The target was the head-tail adaptor from Rhodothalassium salexigens, possibly a single domain of it.

Target sequence: MSRSADRSVRDPGRLHVRATWLKAVAEDDTAGGRALSYAPQGPLWISAEPGRASETVRAGRPCLVRPWTVRCRFTDPHPAPGDRLTAPGHVLDLRAVLDPTGRRLWLAIDAEEICAP

Starting binder sequence: SLSLAKFALLAMLPVDPGEISTMELDDGTLIAIEDEDDNINVKIKRPDESVAETAKFSLAKVTDKMQKAANEIMSLYYDGKYDEANAKLKALN

Backbone model:
């Protein structure tokens, strides 16, 4: 009798990256403006494929931005544009979140990473 | 086993329509999952068998409870808490 069945549960397939979903929360400041903070919502297992980084200007500074194609399981609630995902060595800003099939099975996420120059 | 088919469904569910996703276990067992119309098919082929086992899961019966549990179950597996993960997987209906 092989013990491979116990070991097979260590390979969860395509969603093998452990991430944390950070929900963007807008808070009023005392000056009447709004400040953004990020509240951890819990673990989220994802697939993540990096694209080619390109140079851009953010807040008047040159920076490298890397697009990421991310997939995760559908949940309710789920990540939204403006939220973040953190994974080992990466902070991903979410730009689009879609349920491409409309079947509430998985989500396609377009994300960006600001790379160190 | 049925637990293995459920784990494959939970772990491999994000497939495109018509796509086949596969994994291979240490003992050479192949698991394939595919989206076929309104069903998710899971095929399990053991290396010493000529005929694959098949399990079908209606997409209409994939529940929010299963979807919410998947991230926790996968976290338990990656943390090495196999007994707890398997117990939670077995408790899913």
């Amino acid at each position: 009798m092989s013990r491979s069945a116990d070991r097979s549960v260590r390979d969860p397939g395509r969603l093998h990256v452990r991430a944390t979903w950070l929900k963007a929360v807008a808070e009023d400041d005392t000056a009447g403006g709004r400040a953004l903070s990020y509240a951890p919502q819990g673990p989220l297992w994802i697939s993540a494929e990096p694209g080619r980084a390109s140079e851009t200007v953010r807040a008047g500074r040159p920076c490298l931005v890397r697009p990421w194609t991310v997939r995760c399981r559908f949940t309710d609630p789920h990540p939204a544009p403006g939220d973040r995902l953190t994974a080992p060595g990466h902070v991903l800003d979410l730009r689009a979140v879609l349920d491409p099939t409309g079947r509430r099975l998985w989500l396609a996420i377009d994300a960006e990473e600001i790379c160190a120059p | 086993s049925l637990s293995l088919a459920k784990f494959a469904l939970l772990a491999m569910l994000p497939v495109d329509p018509g796509e086949i996703s596969t994994m291979e276990l240490d003992d050479g067992t192949l698991i394939a999952i595919e989206d076929e119309d309104d069903n998710i098919n899971v095929k399990i082929k053991r290396p010493d068998e000529s005929v694959a086992e098949t399990a079908k899961f209606s997409l209409a019966k994939v529940t929010d409870k299963m979807q919410k549990a998947a991230n926790e179950i996968m976290s338990l597996y990656y943390d090495g808490k196999y007994d707890e993960a398997n117990a939670k997987l077995k408790a899913l209906n």

All structures and outcomes here came from prediction rather than measurement, and real binding may differ.

When L59D/N71F was modeled, the complex with the target was destabilized. Both edits lay in binder helix 2, where L59 had rested against target R103 and L105, and N71 had packed on target L44 and hydrogen bonded with the backbone of W45. The candidate had no reliable placement. Aspartate probably suited the leucine contact poorly, and phenylalanine had no side-chain hydrogen bonds to offer. The starting design remained the template.

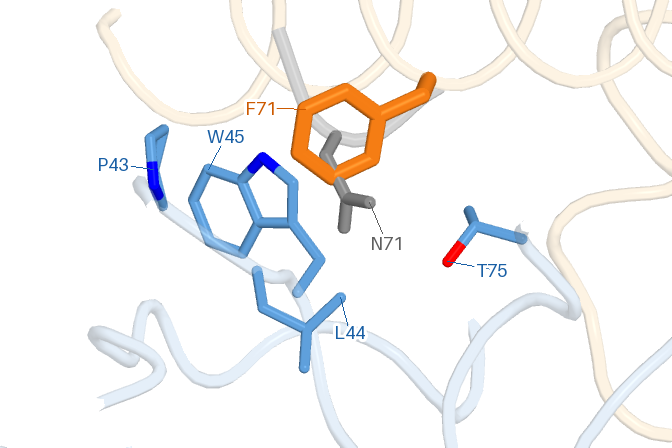
N71F beside target P43, L44, W45 and T75, with the old side chain gray, the new one orange and target residues blue. Here and below, any dashes link polar atoms that lie close in one sampled model; some don't hold up in repeat predictions, and the text doesn't count them.

For V15W/A55Y, predicted binding to the target was higher. Neither binder V15, in a loop, nor A55, in strand 4, had held a steady contact. The new W15 grazed target R14, R103 and L105, while Y55 stayed out of contact. The binder shifted, and its D16 lost a salt bridge to target R71. The larger indole may have helped by reaching the surface, though such light contacts explained little. This candidate became the template.

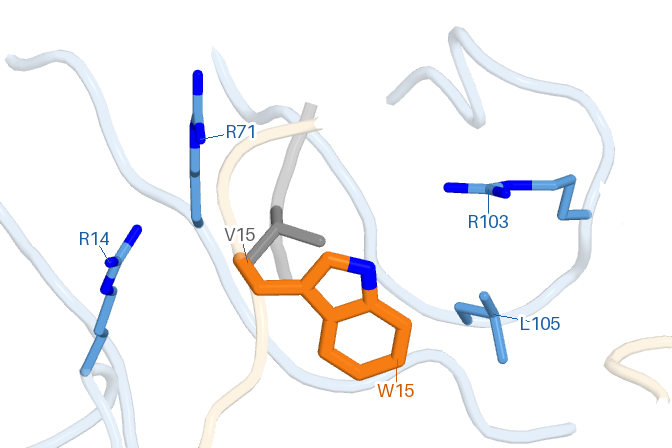
V15W with target R14, R71, R103 and L105.

The computed verdict on D64E/M74K was a large setback. In binder helix 2, D64 had only brushed target F74 and D76, whereas M74 had lain against target W45. No dependable pose emerged. Putting a charged lysine in place of methionine's nonpolar contact with the indole seemed the likelier cause, but the edits were not separated.

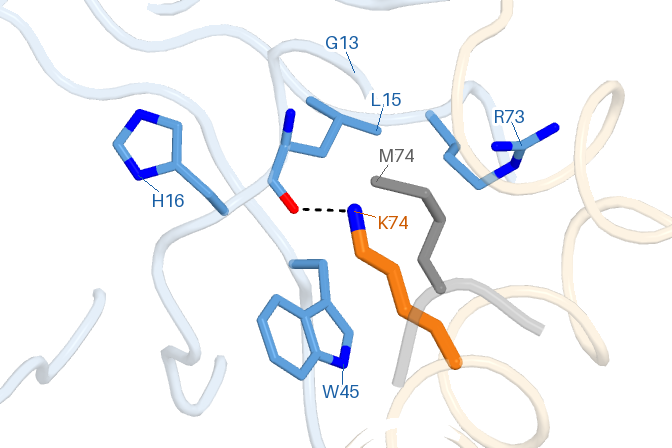
M74K with target G13, L15, H16, W45 and R73.

Mutant A11Q/P14A had sharply diminished binding in the prediction. Binder A11, in helix 1, had shared a backbone hydrogen bond with target G13. Binder P14, in the following loop, had bonded through its backbone to target R14 and packed against L15, R71 and W106. The candidate could not be placed with confidence. Glutamine may have crowded a close backbone approach, and alanine may have loosened a loop that proline had stiffened.

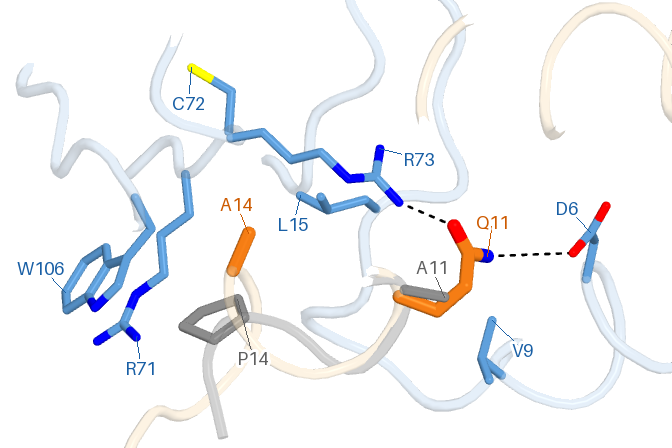
P14A and A11Q with target D6, V9, L15, R71, C72, R73 and W106.

Modeling P14S/W15Y/Q67L/S75D left the complex strongly destabilized, with no trustworthy pose. The binder loop gave up the proline and tryptophan that had met the target around R14. In helix 2, Q67 had packed on target R73 and hydrogen bonded to the backbone of R104 and L105, and S75 had hydrogen bonded to target W45. Leucine could not replace the amide's bonds, but any of the edits might have contributed.

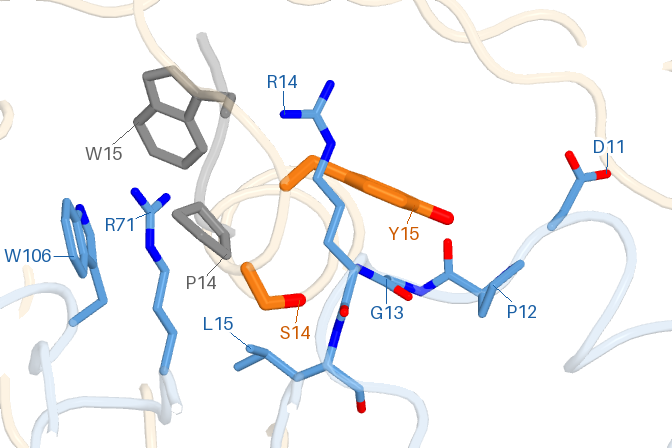
W15Y and P14S, laid onto the earlier pose, with target D11, P12, G13, R14, L15, R71 and W106.

For P14E/D26E/D38Y/Y82Q, expected binding was much lower, and the binder's position was uncertain. Glutamate at binder position 14 put a charge where proline had packed on target L15 and W106, a plausible mismatch. D26E kept the charge of a loop residue that had paired with target R10, but lengthened its reach. Binder D38, in a loop, and Y82, in helix 3, had made no lasting contact.

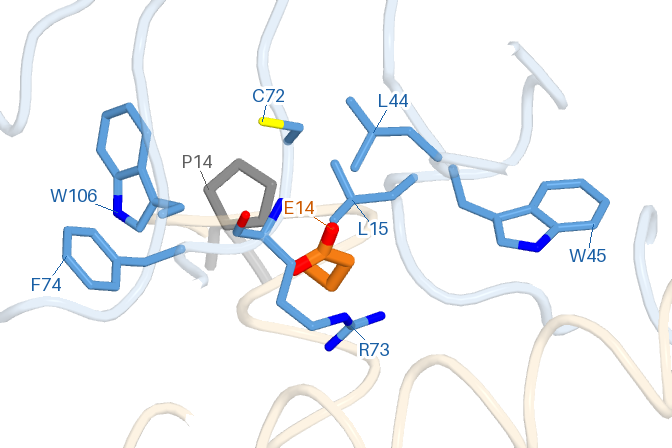
P14E, laid onto the earlier pose, with target L15, L44, W45, C72, R73, F74 and W106.

In summary, L13I/D79E was a predicted setback. Binder L13, in the loop, had packed on target L105 and formed a backbone hydrogen bond with R14. In the shifted pose, I13 packed on target R73 and L105 but lacked that bond. In helix 2, E79 lost the salt bridge that D79 had made with target R18. Both edits conserved the chemistry, suggesting that branching or length mattered at one or both sites.

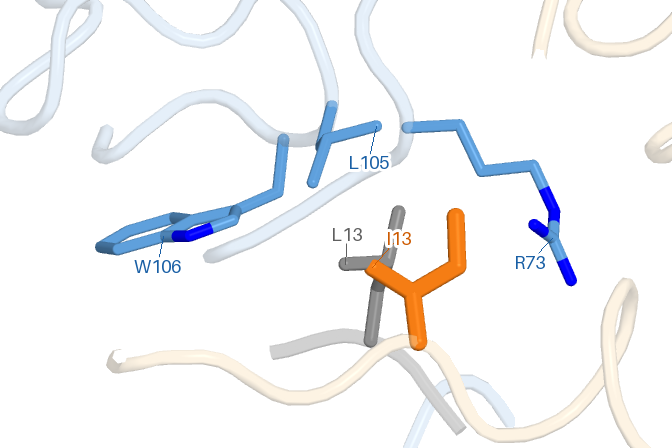
L13I with target R73, L105 and W106.

With mutant D38E/N71W, modeled binding fell steeply and no clear pose remained. Binder D38 had no stable contact, and N71 in this template only skimmed target P43, W45 and R73. Tryptophan may have been too bulky for that face of helix 2, which would also fit the earlier result with phenylalanine there.

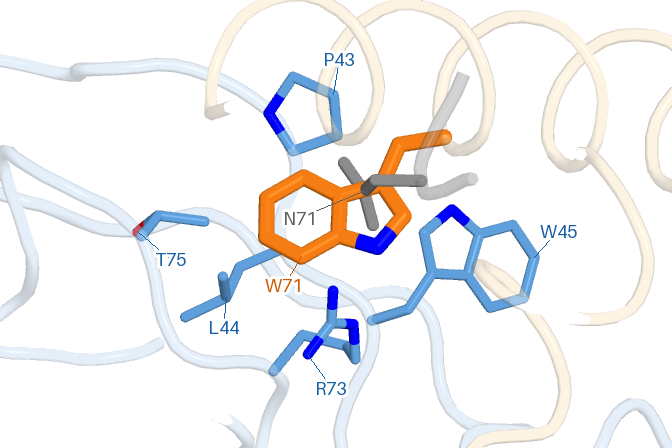
N71W with target P43, L44, W45, R73 and T75.

When P14M/V62K/D64N/A70Y was modeled, the complex was greatly destabilized and its arrangement was unresolved. Methionine kept binder position 14 nonpolar but removed the ring constraint. In helix 2, V62 had packed on target L105 and A70 on target R73, while D64 was peripheral. A charge beside the leucine, or a large ring in alanine's small space, could each have disrupted the fit.

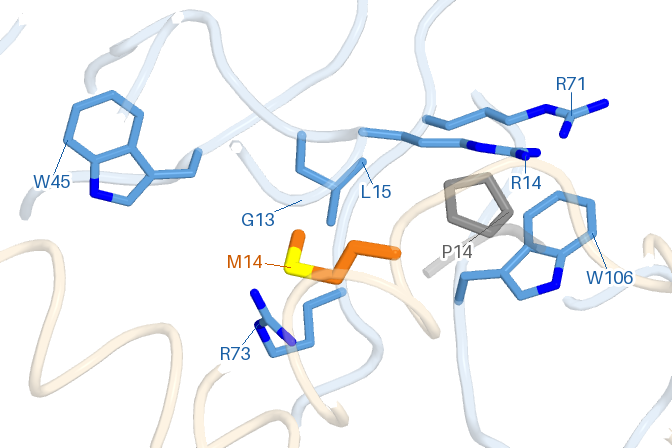
P14M, laid onto the earlier pose, with target G13, R14, L15, W45, R71, R73 and W106.

For L13A/D26L/Q67F/D79E, computed binding was far lower, without a credible pose. Alanine shortened the binder side chain that had reached target L105, leucine removed the charge paired with target R10, and glutamate lengthened the partner of target R18. Phenylalanine, like leucine earlier, could not make the hydrogen bonds from binder position 67 to the backbone of target R104 and L105. Several losses may have added up.

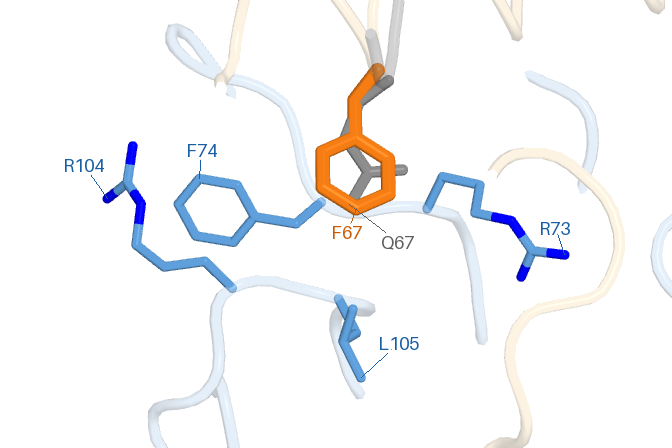
Q67F with target R73, F74, R104 and L105.

The prediction for P14D/E24R/D64Y/Y82Q amounted to a major setback, with no settled placement. Binder E24, in strand 1, had lightly touched target R10, so arginine risked repulsion there. D64 had been marginal and Y82 out of contact. Aspartate replaced the proline that packed on target L15, R71 and W106. Losing P14 had again accompanied a poor result, although always alongside other edits.

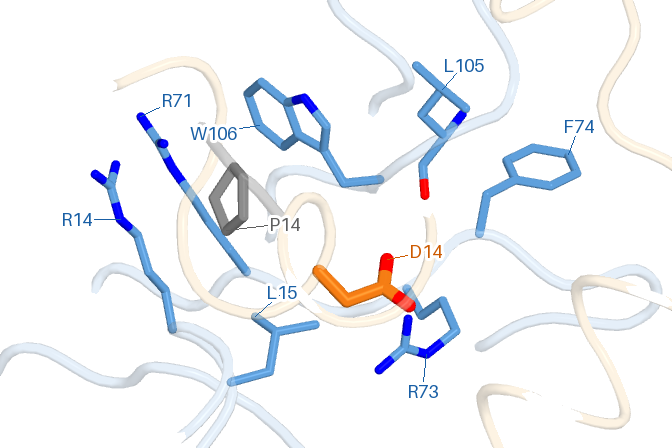
P14D, laid onto the earlier pose, with target R14, L15, R71, R73, F74, L105 and W106.

Mutant K43R/Q67N showed greatly enhanced predicted binding. Binder position 43, in strand 3, had no steady contact before or after. Like Q67, N67 packed on target R73 and bonded to the L105 backbone, but it also hydrogen bonded to R73 and the backbone of F74, while the bond to R104 dropped away.

As the pose moved, binder A11 gained a backbone bond with target L15, I40 packed on target L105, and T63 packed on target R104. Binder K68 lost its bond to the target D76 backbone. The shorter amide may have seated helix 2 more snugly, though a contribution from K43R could not be excluded. This candidate became the template.

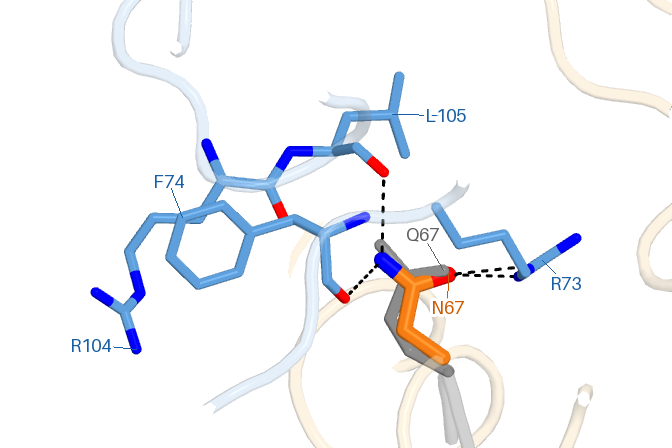
Q67N with target R73, F74, R104 and L105.

When D16A/A60E was modeled, the complex was essentially unaffected. Binder D16, in the loop, had only grazed target W106, and A16 made no regular contact. Position 60, in helix 2, stayed clear of the target with either side chain. Neither site appeared to carry much of the interface, and the template was kept.

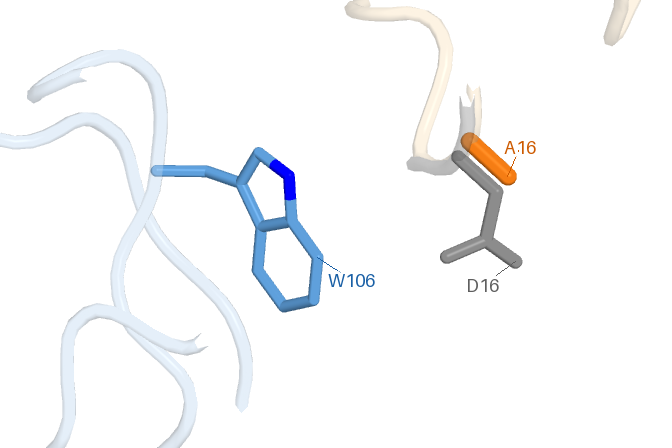
D16A with target W106.

For I20E/A60E, predicted binding held about steady. Neither binder position 20, in strand 1, nor position 60 engaged the target before or after. Binder I40 lost its packing on target L105 with no evident cost. Extra negative charge at these sites seemed to offer nothing, despite the target's many arginines, and the edits were not carried forward.

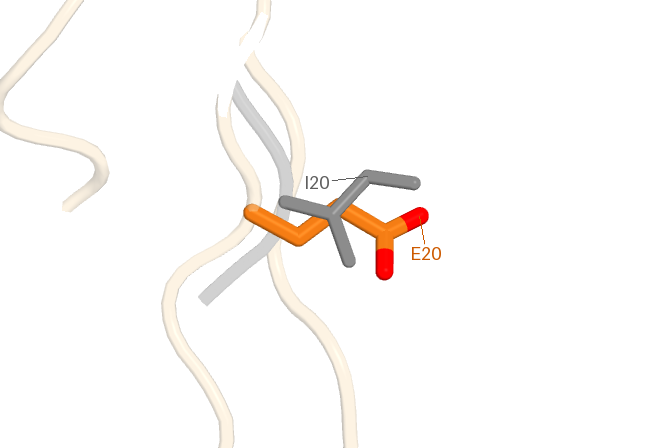
I20E, with no target residue near enough to be drawn.

Overall, L13D/S21E was a severe setback in the model. Binder L13 had packed on target R73 and L105, whereas D13 lay against G13 and R14 and bonded to the R14 backbone. In strand 1, E21 lost serine's slight touch on target D11. The pose shifted, bringing binder P14 onto target R71 and W106 and P17 onto T101. However, binder W15 left target L15 and R71, and A11 lost its backbone bond to L15. Removing the leucine had probably unseated the loop.

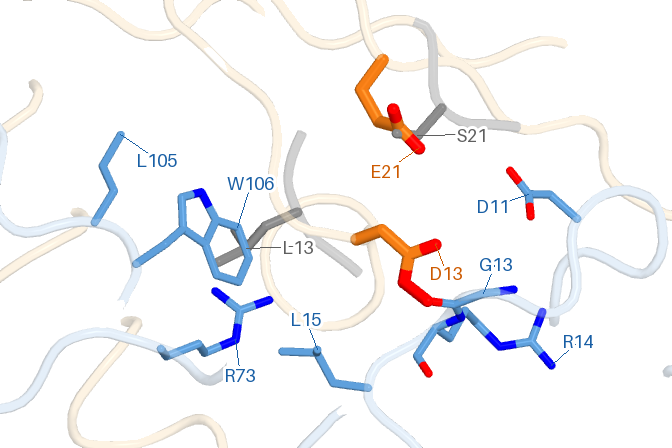
L13D and S21E with target D11, G13, R14, L15, R73, L105 and W106.

Mutant L13D/S21R/D26Y/M74Y also had greatly diminished computed binding. Binder D13 formed a salt bridge with target R14, but R21 brought a like charge close to that same arginine. Position 26 remained out of contact. Y74 kept methionine's packing on target W45, reached L15 and hydrogen bonded to R73. In the displaced pose, binder W15 came off target L15 and W106, and A11 again lost its backbone bond. The new polar contacts apparently could not make up for the lost loop packing.

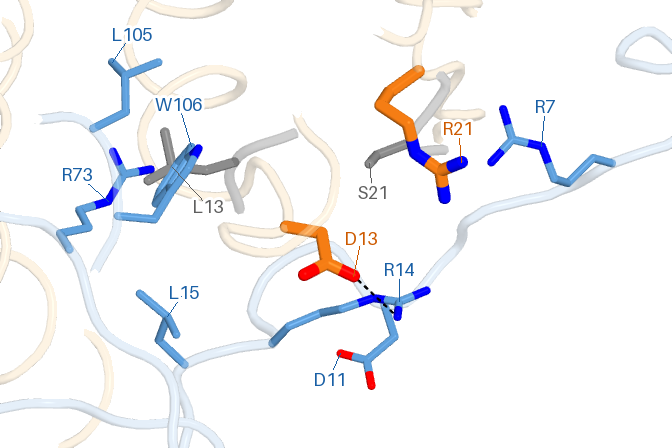
L13D and S21R with target R7, D11, R14, L15, R73, L105 and W106.

When M12L/W15I/N67Q/N71D was modeled, the complex was heavily destabilized. In the binder loop, M12 had packed on target R14, which L12 only brushed. W15 had by now spread across target G13, L15, R71 and W106, while I15 kept just the backbone bond to W106. Q67 lost asparagine's hydrogen bonds and scarcely reached target R73 and F74.

Binder D71 gained a salt bridge with target R73 in the shifted pose, but lost N71's packing on P43 and L44 and its bond to the W45 backbone, which a carboxylate could not have donated. Loop and helix had probably both lost grip.

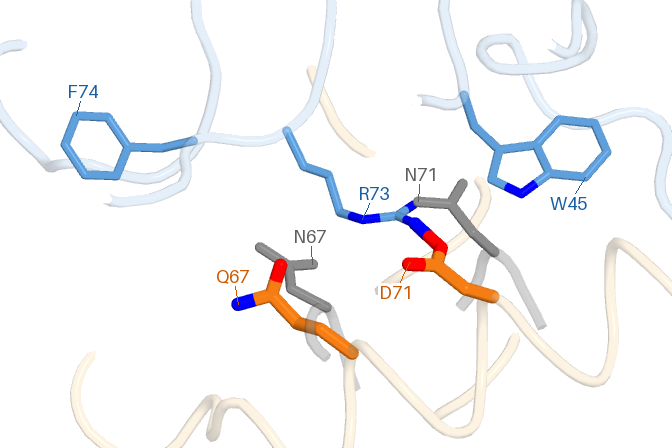
N67Q and N71D, with the old binder laid onto the new pose, beside target W45, R73 and F74.

For M12Q/M23Q/K61E/D64I, expected binding was higher. Binder Q12 kept the packing on target R14, extended it to G13 and added a hydrogen bond to the R14 backbone. In strand 1, Q23 lightly touched target D11, P12 and G13, where methionine had touched only D11. Helix 2 positions 61 and 64 stayed out of contact. Binder A11 and L13 gained backbone bonds to target R14, and L13 packed on target L15. The amide at position 12 may have secured the loop, though it was not tested alone. This candidate became the template.

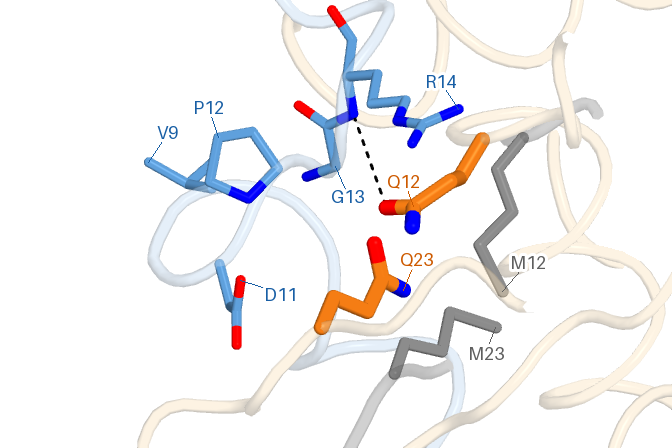
M12Q and M23Q with target V9, D11, P12, G13 and R14.

The modeled result for F7G/W15P/Q23M/Y78H was a setback. Binder position 7, in helix 1, had no contact either way, and M23 only grazed target R14. In helix 2, H78 kept tyrosine's packing on target W45 and added a hydrogen bond to R18. Binder P15, however, kept none of tryptophan's contacts with target R14, L15, R71 and W106. The pose moved, and binder L13 left target L105 for G13. Loss of the indole was the likeliest cause, though glycine might also have weakened helix 1.

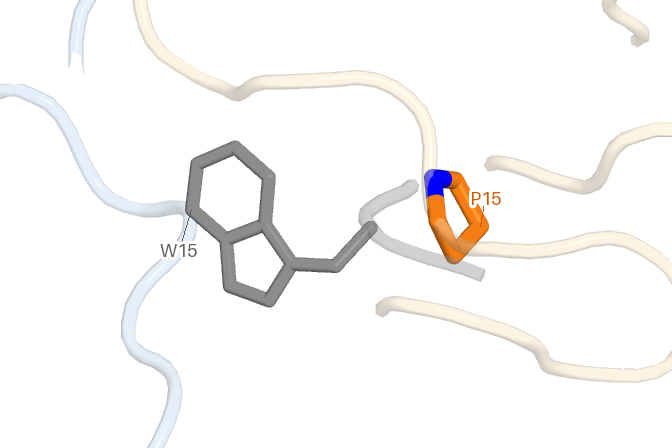
W15P, with the old binder laid onto the new pose and no target residue near enough to be drawn.

The best design was the M12Q/M23Q/K61E/D64I candidate, which also carried V15W/A55Y and K43R/Q67N. It had a confidently modeled interface and was predicted to bind far better than the start.

Final binder sequence: SLSLAKFALLAQLPWDPGEISTQELDDGTLIAIEDEDDNINVRIKRPDESVAETYKFSLAEVTIKMNKAANEIMSLYYDGKYDEANAKLKALN

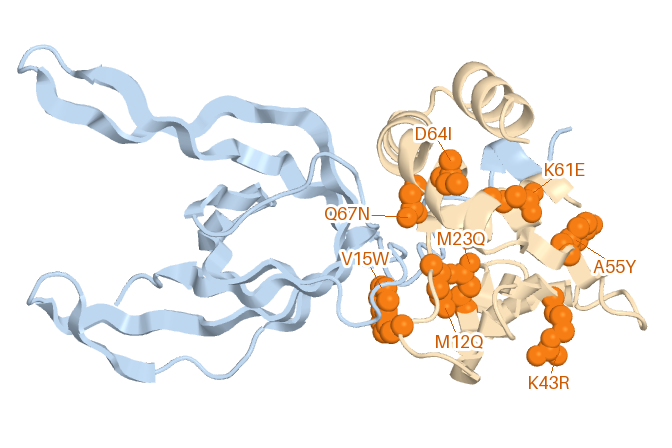
The final complex, with the target pale blue, the binder pale orange and side chains that differ from the start as orange spheres.

The predictions favored a binder that held this target with both a loop and a helix. At the end of helix 1, the backbone of binder L9 and L10 bonded to target R73, and that of A11 to R14 and L15. The preferred loop had an amide at position 12 for the target R14 backbone, leucine at 13 against target L15, R73 and L105, and tryptophan at 15 across target R14, L15, R71 and W106. Proline at 14 was best retained, perhaps for loop shape, since it had no steady contact in the final model.

Along helix 2, the predictions favored asparagine at 67 for target R73 and the backbone of F74, R104 and L105, and asparagine at 71 for the W45 backbone. Uncharged binder L59, V62, T63 and A70 packed along target R103, R104, L105 and R73, while M74, S75 and Y78 surrounded target W45. Binder E19, D35 and D79 supplied acids for target R14, R103 and R18.

The predictions disfavored charges at binder packing positions 13, 59, 62 and 74, bulky aromatics at 67 and 71, and smaller side chains at 15, although each was tested only alongside other edits. New salt bridges to the target's arginines did not rescue candidates that had lost close packing and backbone hydrogen bonds.